# Side-chain changes in a minibinder against a bacterial cupin protein

The site on this bacterial cupin domain-containing protein posed a problem of shape and polarity. Its strands offered mostly valine, isoleucine, leucine and phenylalanine, interspersed with charged side chains and bordered by loops. A helical binder of 85 residues had to cover the nonpolar surface while accommodating those charges. All structures and binding effects described here came from calculation, with none measured in an experiment.

Target sequence: MTGSAKATVFIDNEKVIVTEYRFGVGDNTGWHRHGHDYVVVPLMDGKVKLVTKDGDSIAEMKKGVPYFRSEGVEHDVINANDGEYAFIEIELK

Starting binder sequence: SDPIEEMLDLLVDILKKAEGNEKLKELASMNAAYIADFLDRRRKIMENESEKERERLMEELMEDAEEVKEFIMEEFEKLLEEMNQ

The two are predicted to dock like this:
Amino acid sequence: MTGSAKATVFIDNEKVIVTEYRFGVGDNTGWHRHGHDYVVVPLMDGKVKLVTKDGDSIAEMKKGVPYFRSEGVEHDVINANDGEYAFIEIELK
Amino acid sequence: SDPIEEMLDLLVDILKKAEGNEKLKELASMNAAYIADFLDRRRKIMENESEKERERLMEELMEDAEEVKEFIMEEFEKLLEEMNQ
């Protein structure tokens, strides 16, 4: 039993790191700070809870609609769906 | 050789030039969405228990990825040409 998202690294080369994050119900990434700019591409519709030092929020996610975030983002990401959730993260070195 | 990795190289290149250019931002978004779809498909293919089916599906995936890569590359070149005019 774990409450942690499963991270699977698909590609790690001199330019990018591409990781799949797959969450069971209630799973989270754990608190972390992003050391690179990155793109997130949801693999399914759903929502995640973003926990930051300034408060919590719900982010709505749409399959195949990417979003970009800058390095320095610091948060915990929690699956807020009634089932499995997943997205691809592309870090830009 | 791997069109998905080549699409990732393209994504990096497009994003380096995308500041202030909405068309390049849109192209980068399209590229990223296809990359994620292809990687998800590849993972599912690798879970298939039939070696013969894995080989067939992987060939289809690589052909699709090559086609999309070429499209993204052509669009990027057109947009770069517009920037130089």
């Amino acid at each position: 039993m774990t409450g942690s998202a499963k991270a699977t690294v698909f590609i790690d080369n001199e330019k990018v790191i591409v990781t799949e994050y797959r969450f069971g119900v209630g799973d989270n990434t754990g608190w972390h700070r992003h050391g690179h700019d990155y793109v997130v591409v949801p693999l399914m519709d759903g929502k995640v809870k973003l926990v930051t030092k300034d408060g919590d929020s719900i982010a709505e996610m749409k399959k195949g609609v990417p979003y970009f975030r800058s390095e320095g983002v610091e948060h915990d990401v929690i699956n807020a769906n009634d089932g499995e959730y997943a997205f691809i993260e592309i870090e830009l070195k | 050789s791997d069109p998905i990795e080549e699409m990732l190289d393209l994504l990096v290149d497009i994003l380096k030039k995308a500041e202030g250019n909405e068309k390049l931002k849109e192209l980068a978004s399209m590229n990223a969405a296809y990359i994620a779809d292809f990687l998800d498909r590849r993972r599912k293919i690798m879970e298939n228990e039939s070696e013969k089916e894995r080989e067939r599906l992987m060939e289809e995936l690589m052909e699709d990825a090559e086609e999309v890569k070429e499209f993204i590359m052509e669009e990027f070149e057109k947009l770069l040409e517009e920037m130089n005019q």

In the starting model, binder helix 1 laid Leu8, Leu11 and Leu15 across the target's strands. Helix 2 ran from target Pro66 past Val41 and Ile88 to Phe10 and Glu20. Each mutant was built on and compared with the best design so far, called the reference.

## Leu11Gln + Ile35Val

The Leu11Gln + Ile35Val mutant underperformed the starting design in silico. Binder Leu11 had rested against target Ile90, which Ile35 also grazed, and neither replacement kept a steady contact. A polar amide and a shorter branch probably left that hydrophobic side chain less covered, although their separate costs were unknown.

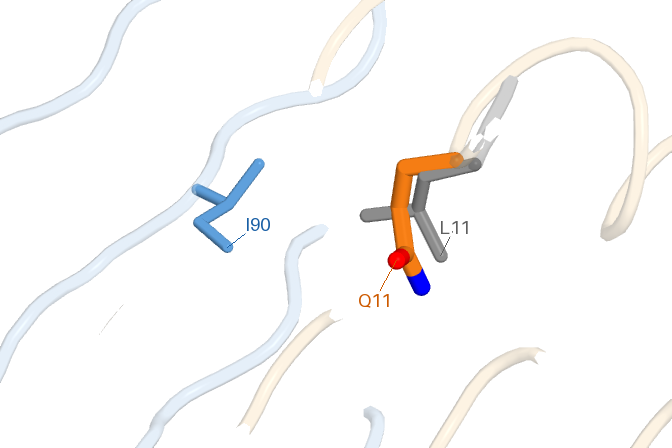
Leu11Gln beside target Ile90, with the old side chain gray, the new one orange and the target residue blue. Throughout, dashed lines are the polar contacts of just the one model drawn; the text follows the consensus of the predictions, so the two can differ.

## Ser29Ala

Ser29Ala was predicted to improve binding and was carried forward. Both serine and alanine lay against target Pro66, so the gain involved no new partner. A methyl group may have suited the nonpolar proline ring better than a hydroxyl did, and alanine's preference for helices may have steadied helix 2.

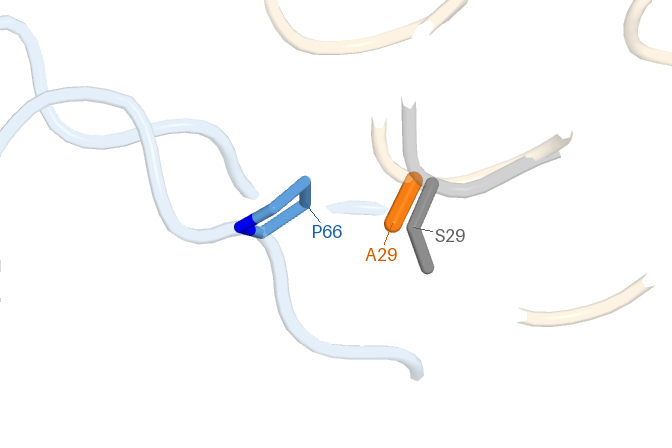
Ser29Ala beside target Pro66.

## Asp9Asn + Asn31Ala

Asp9Asn + Asn31Ala was superior by the score and became the reference. Binder Asp9 had formed a salt bridge with target Lys15, which the neutral Asn9 only brushed. Position 31 had no steady contact in either form, while binder Leu8 recovered its original packing on target Ile11. The salt bridge thus seemed dispensable, but the gain could not be assigned to either change alone.

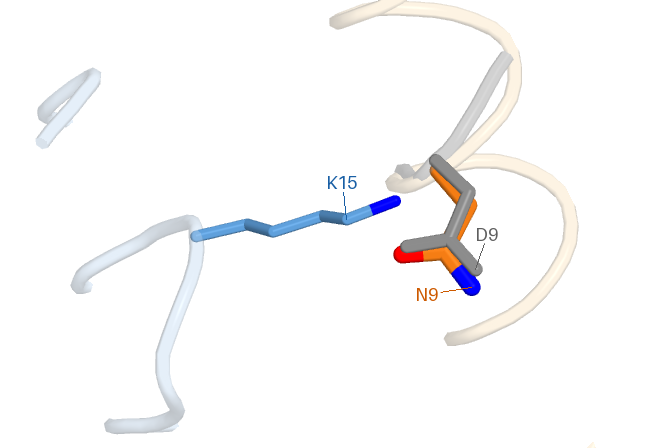
Asp9Asn beside target Lys15.

## Glu63Ala

Glu63Ala was expected to hurt binding and was dropped. This binder position, on helix 3, had no lasting contact with the target before or after. The interface contacts did not explain the loss.

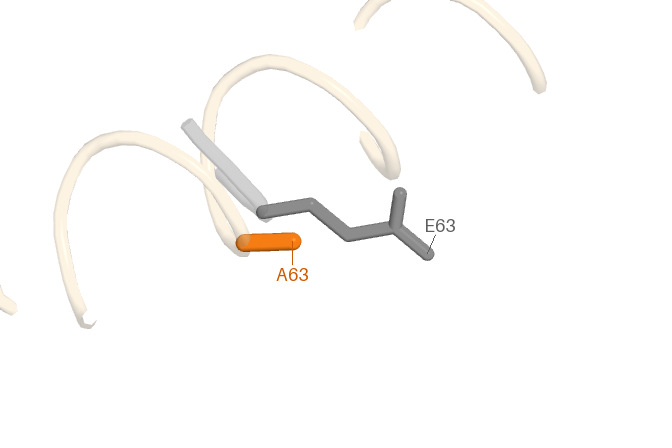
Glu63Ala, with no target residue near enough to be drawn.

## Leu8Ala + Val12Ala + Lys17His

Leu8Ala + Val12Ala + Lys17His outperformed the reference in silico, and all three changes were kept. Binder Leu8 had pressed against target Ile11, Val16, Val18 and Ile90, whereas Ala8 only skimmed the first three. Position 12 remained in light contact, and position 17 had no steady partner.

Elsewhere, binder Glu5 gained packing on target Ile11, and binder Asn9 now hydrogen-bonded to target Asn13 and leaned on Lys15. A close approach of like charges, binder Asp40 and target Glu20, also disappeared. Smaller side chains may have let helix 1 settle more favorably, though no change was tested alone.

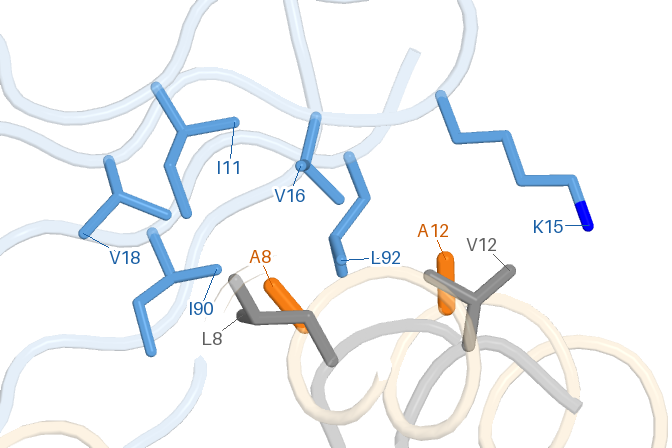
Leu8Ala and Val12Ala among target Ile11, Lys15, Val16, Val18, Ile90 and Leu92.

## Glu5Ile + Ala29Met

Glu5Ile + Ala29Met was about level with the reference by the score and was not adopted. Binder Ile5 still met target Ile11 but could not make the hydrogen bond that Glu5 had made to target Asn13. Binder Met29 reached target Val39 and Pro66, and binder Ala33 settled onto Pro66. The added nonpolar contact may have offset the lost hydrogen bond.

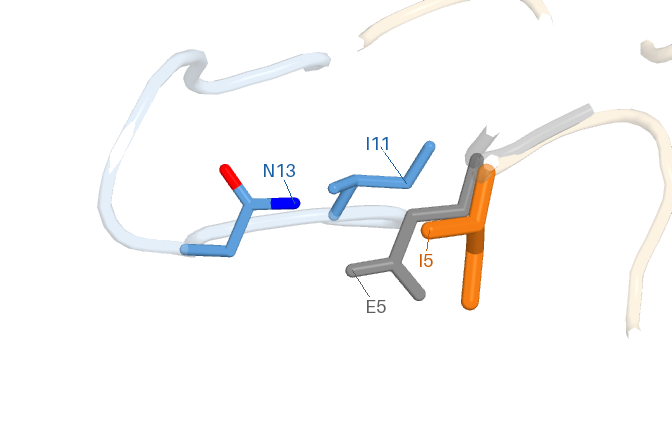
Glu5Ile beside target Ile11 and Asn13.

## Asn9Trp + Arg43Tyr

Asn9Trp + Arg43Tyr was predicted to impair binding severely and was discarded. The mutant could not be placed reliably on the target, so its contacts were unknown. The changes removed the amide that bonded to target Asn13 and the positive charge that paired with target Glu20. Replacing polar links on both helices with bulky rings was a plausible cause.

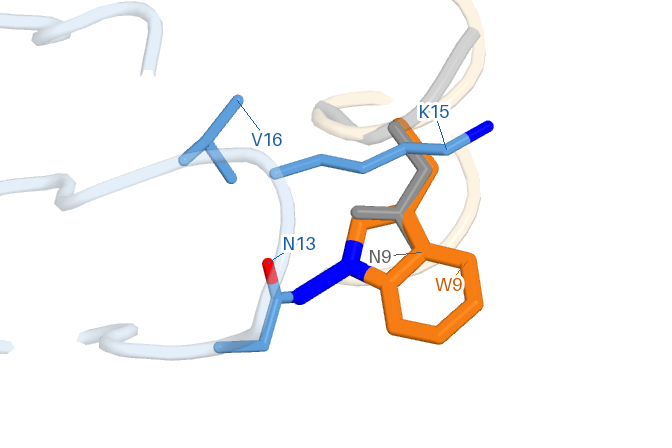
Asn9Trp near target Asn13, Lys15 and Val16.

## Asp40Asn + Arg43Tyr

Asp40Asn + Arg43Tyr was inferior by the score, so the reference stood. Binder Asp40 had lain against target Leu43, while binder Arg43 formed a salt bridge with target Glu20 and packed alongside target Arg22 despite their like charges. Neither new residue held a steady contact. The lost ion pair probably contributed, but its effect could not be separated from the lost packing.

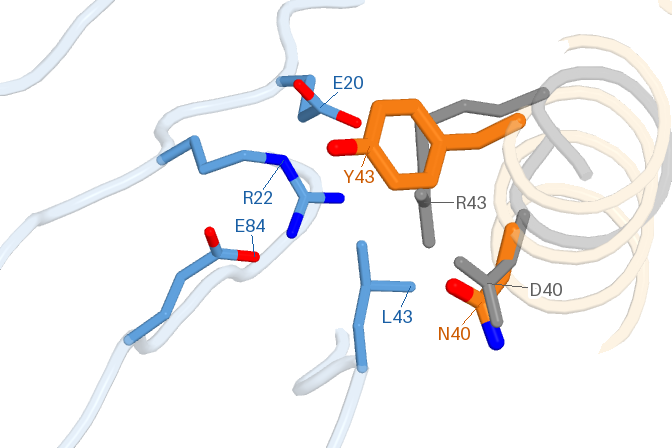
Arg43Tyr and Asp40Asn near target Glu20, Arg22, Leu43 and Glu84.

## Ala36Gln + Leu39Trp + Arg43Glu

Ala36Gln + Leu39Trp + Arg43Glu underperformed by a wide margin in silico and was set aside. Binder Gln36 left target Val41, met Phe10 and Ile88, and hydrogen-bonded to Glu20. Binder Trp39 kept target Phe10 but exchanged Ile88 for Thr8, and Glu43 lost the arginine's contacts.

The whole binder shifted. Its residues 8, 12 and 15 gained packing, but its Asp13, Ala32 and Ile35 parted from target Lys15, Pro66 and Ile90, respectively. Extra bulk and a reversed charge probably displaced helix 2 at a cost that the new contacts did not repay.

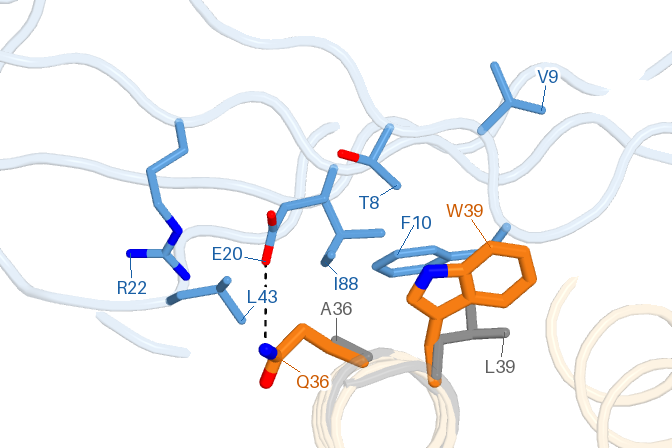
Ala36Gln and Leu39Trp near target Thr8, Phe10, Glu20 and Ile88, with the old binder laid onto the new pose.

## Ala36Val

Ala36Val alone was predicted to be very harmful and was not kept. Binder Ala36 had nestled against target Val41 and Ile88, whereas valine met Val41 and Leu43. Binder Ile35, Asp40 and Arg43 lost their packing on target Ile90, Leu43 and Arg22, respectively. Such widespread losses from two added methyl groups suggested a tight space in which a branched side chain levered the helix out of position.

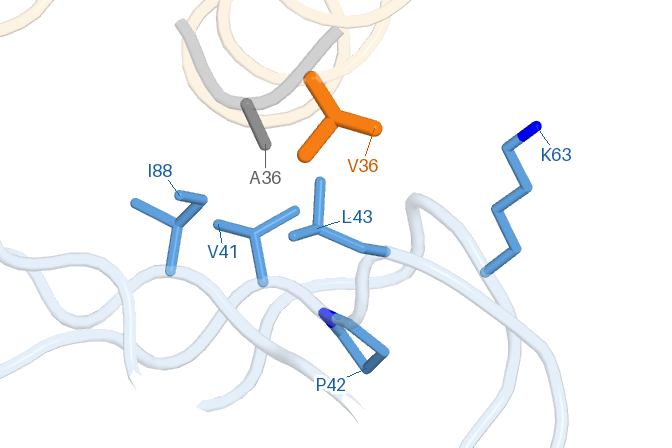
Ala36Val among target Val41, Pro42, Leu43, Lys63 and Ile88.

## Glu66Met

Glu66Met was predicted to be harmless but offered no advantage, and the reference stayed. Neither side chain engaged the target steadily from helix 3, which probably explained why removing this charge mattered little.

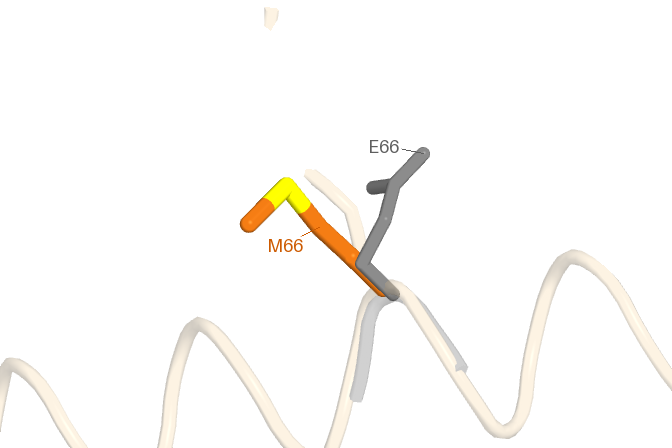
Glu66Met, with no target residue close enough to be drawn.

## Ile4Leu

With Ile4Leu, predicted binding was essentially unchanged, and isoleucine was retained. Binder Leu4 made fuller contact with target Ile11 than the glancing one made by Ile4. That extra packing near the start of helix 1 apparently added little.

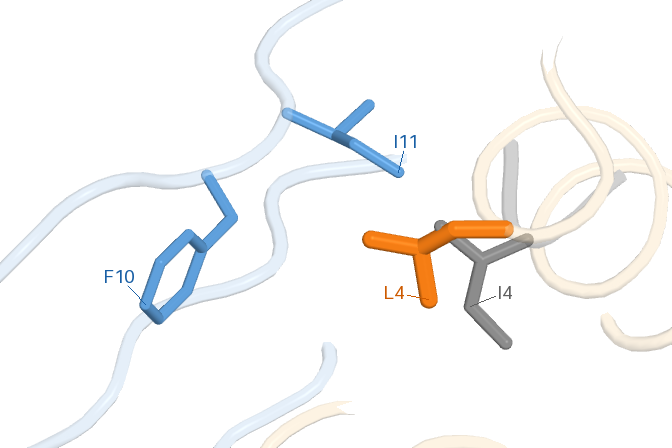
Ile4Leu beside target Phe10 and Ile11.

## Asp13Gly

Asp13Gly was expected neither to help nor to hurt, and it was not carried forward. Glycine gave up the salt bridge between binder Asp13 and target Lys15 and made no steady contact in its place. As with the earlier change at position 9, pairing with this loop lysine seemed optional, perhaps because water could solvate it about as well.

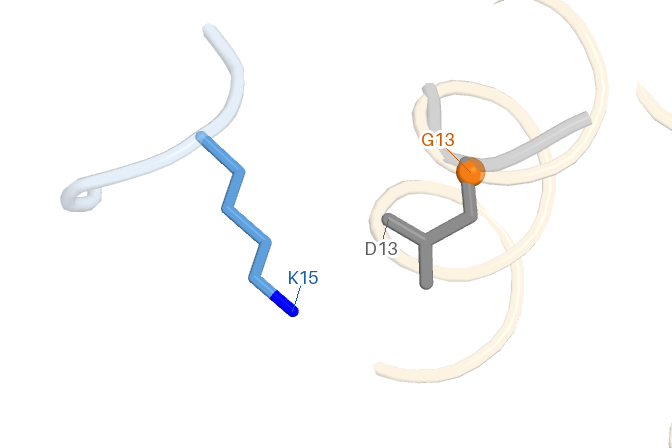
Asp13Gly beside target Lys15.

## Glu5Tyr + Ala33Pro + Ala36Gln

Glu5Tyr + Ala33Pro + Ala36Gln was far inferior by the score and was rejected. No dependable bound arrangement emerged. Tyrosine replaced the carboxylate that had bonded to target Asn13, proline removed a backbone hydrogen-bond donor within helix 2, and glutamine added bulk where alanine had faced target Val41 and Ile88. Any of these could have contributed.

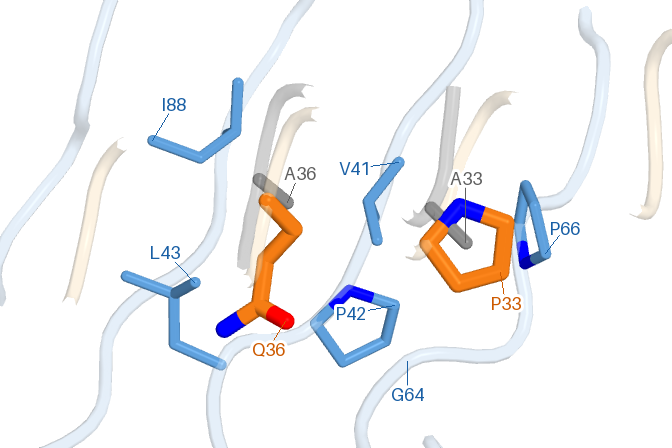
Ala36Gln and Ala33Pro near target Val41, Leu43, Gly64, Pro66 and Ile88, with the mutant laid onto the earlier design's pose.

## Glu5Pro + Ala36Gln + Leu39Lys

Glu5Pro + Ala36Gln + Leu39Lys was expected to hurt binding greatly, leaving the reference in place. Its position on the target was too uncertain to assign contacts. Lysine put a charge where binder Leu39 had covered target Phe10 and Ile88, and proline may have disturbed helix 1. The result also fitted crowding at position 36, although glutamine was never tested there alone.

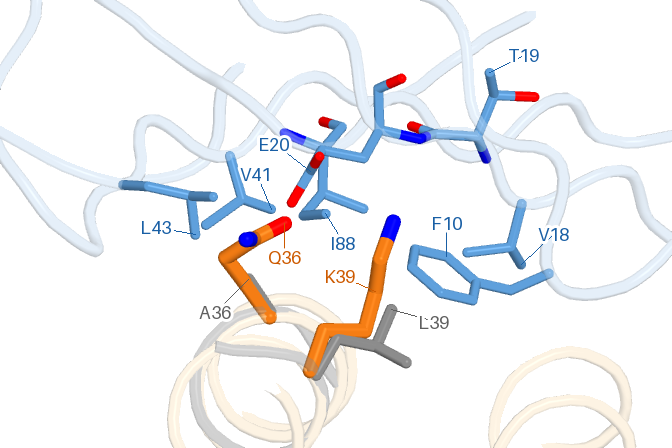
Leu39Lys and Ala36Gln near target Phe10, Glu20, Val41 and Ile88, with the mutant laid onto the earlier design's pose.

## Asp13Lys + Ala33Ile + Arg43Tyr

Asp13Lys + Ala33Ile + Arg43Tyr strongly underperformed in silico and was dropped. Binder Lys13 faced target Lys15 with a like charge, Ile33 pressed on target Gly64 and Pro66, and Tyr43 lost the link to target Glu20. The binder moved, and its Leu39 and Asp40 came away from target Ile88 and Leu43, respectively. New repulsion and lost attraction may have acted together, with an unknown contribution from the isoleucine.

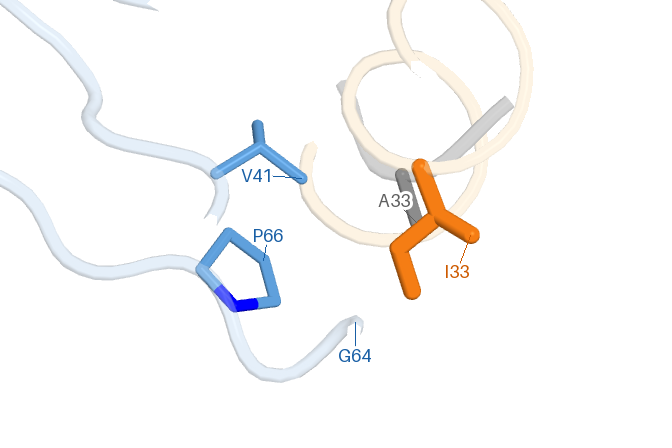
Ala33Ile beside target Val41, Gly64 and Pro66.

## Ala33Phe

Ala33Phe roughly matched the reference in silico and was not adopted. Binder Ala33 had only grazed target Val41, Gly64 and Pro66, whereas phenylalanine rested on Gly64. Binder Asp40 again came close to the like charge of target Glu20, possibly cancelling any benefit. Position 33 appeared to have room for a large side chain beside this loop.

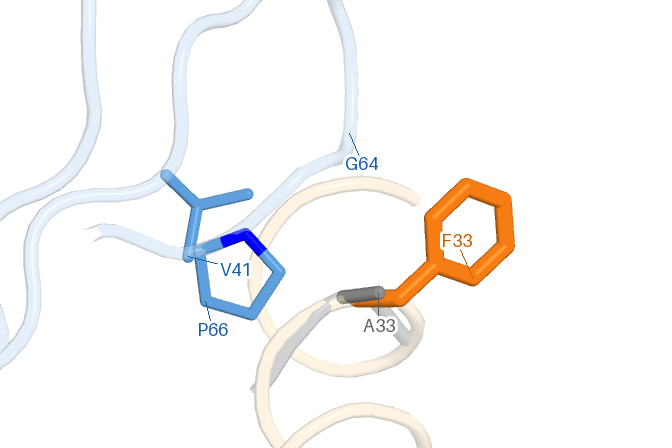
Ala33Phe beside target Val41, Gly64 and Pro66.

## The resulting design

The best design carried Leu8Ala + Asp9Asn + Val12Ala + Lys17His + Ser29Ala + Asn31Ala. It was far superior to the starting design by the score, and its interface was predicted with confidence.

Final binder sequence: SDPIEEMANLLADILKHAEGNEKLKELAAMAAAYIADFLDRRRKIMENESEKERERLMEELMEDAEEVKEFIMEEFEKLLEEMNQ

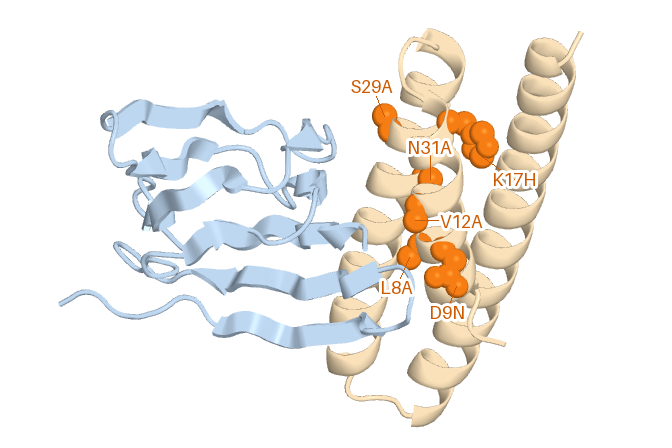
The whole final complex, with the target pale blue, the binder pale orange and side chains that differ from the start as orange spheres.

## What this target wanted from a binder

The predictions favored a close nonpolar fit, most clearly alanine at binder position 36 against target Val41 and Ile88. Around it, the best design kept binder Leu11 and Ile35 on target Ile90, Leu15 on target Leu92, and Leu39 on target Phe10 and Ile88. Alanines at binder positions 29 and 32 suited target Pro66. Small residues at 8 and 12 were favored as part of a combined change.

The preferred polar contacts ran from binder Glu5 and Asn9 to target Asn13, and from binder Arg43 to target Glu20, with binder Asp40 resting on target Leu43. Every mutant that replaced Arg43 fared worse, although each carried other changes. Salt bridges to target Lys15 appeared optional, and extra packing from binder positions 4 and 33 brought no predicted gain.

The predictions argued most directly against enlarging position 36, and also against alanine at 63, for reasons the contacts did not reveal. Combined changes further cautioned against polar or charged residues at 11 and 39, tryptophan at 9 or 39, a positive charge facing target Lys15, and proline in either contacting helix.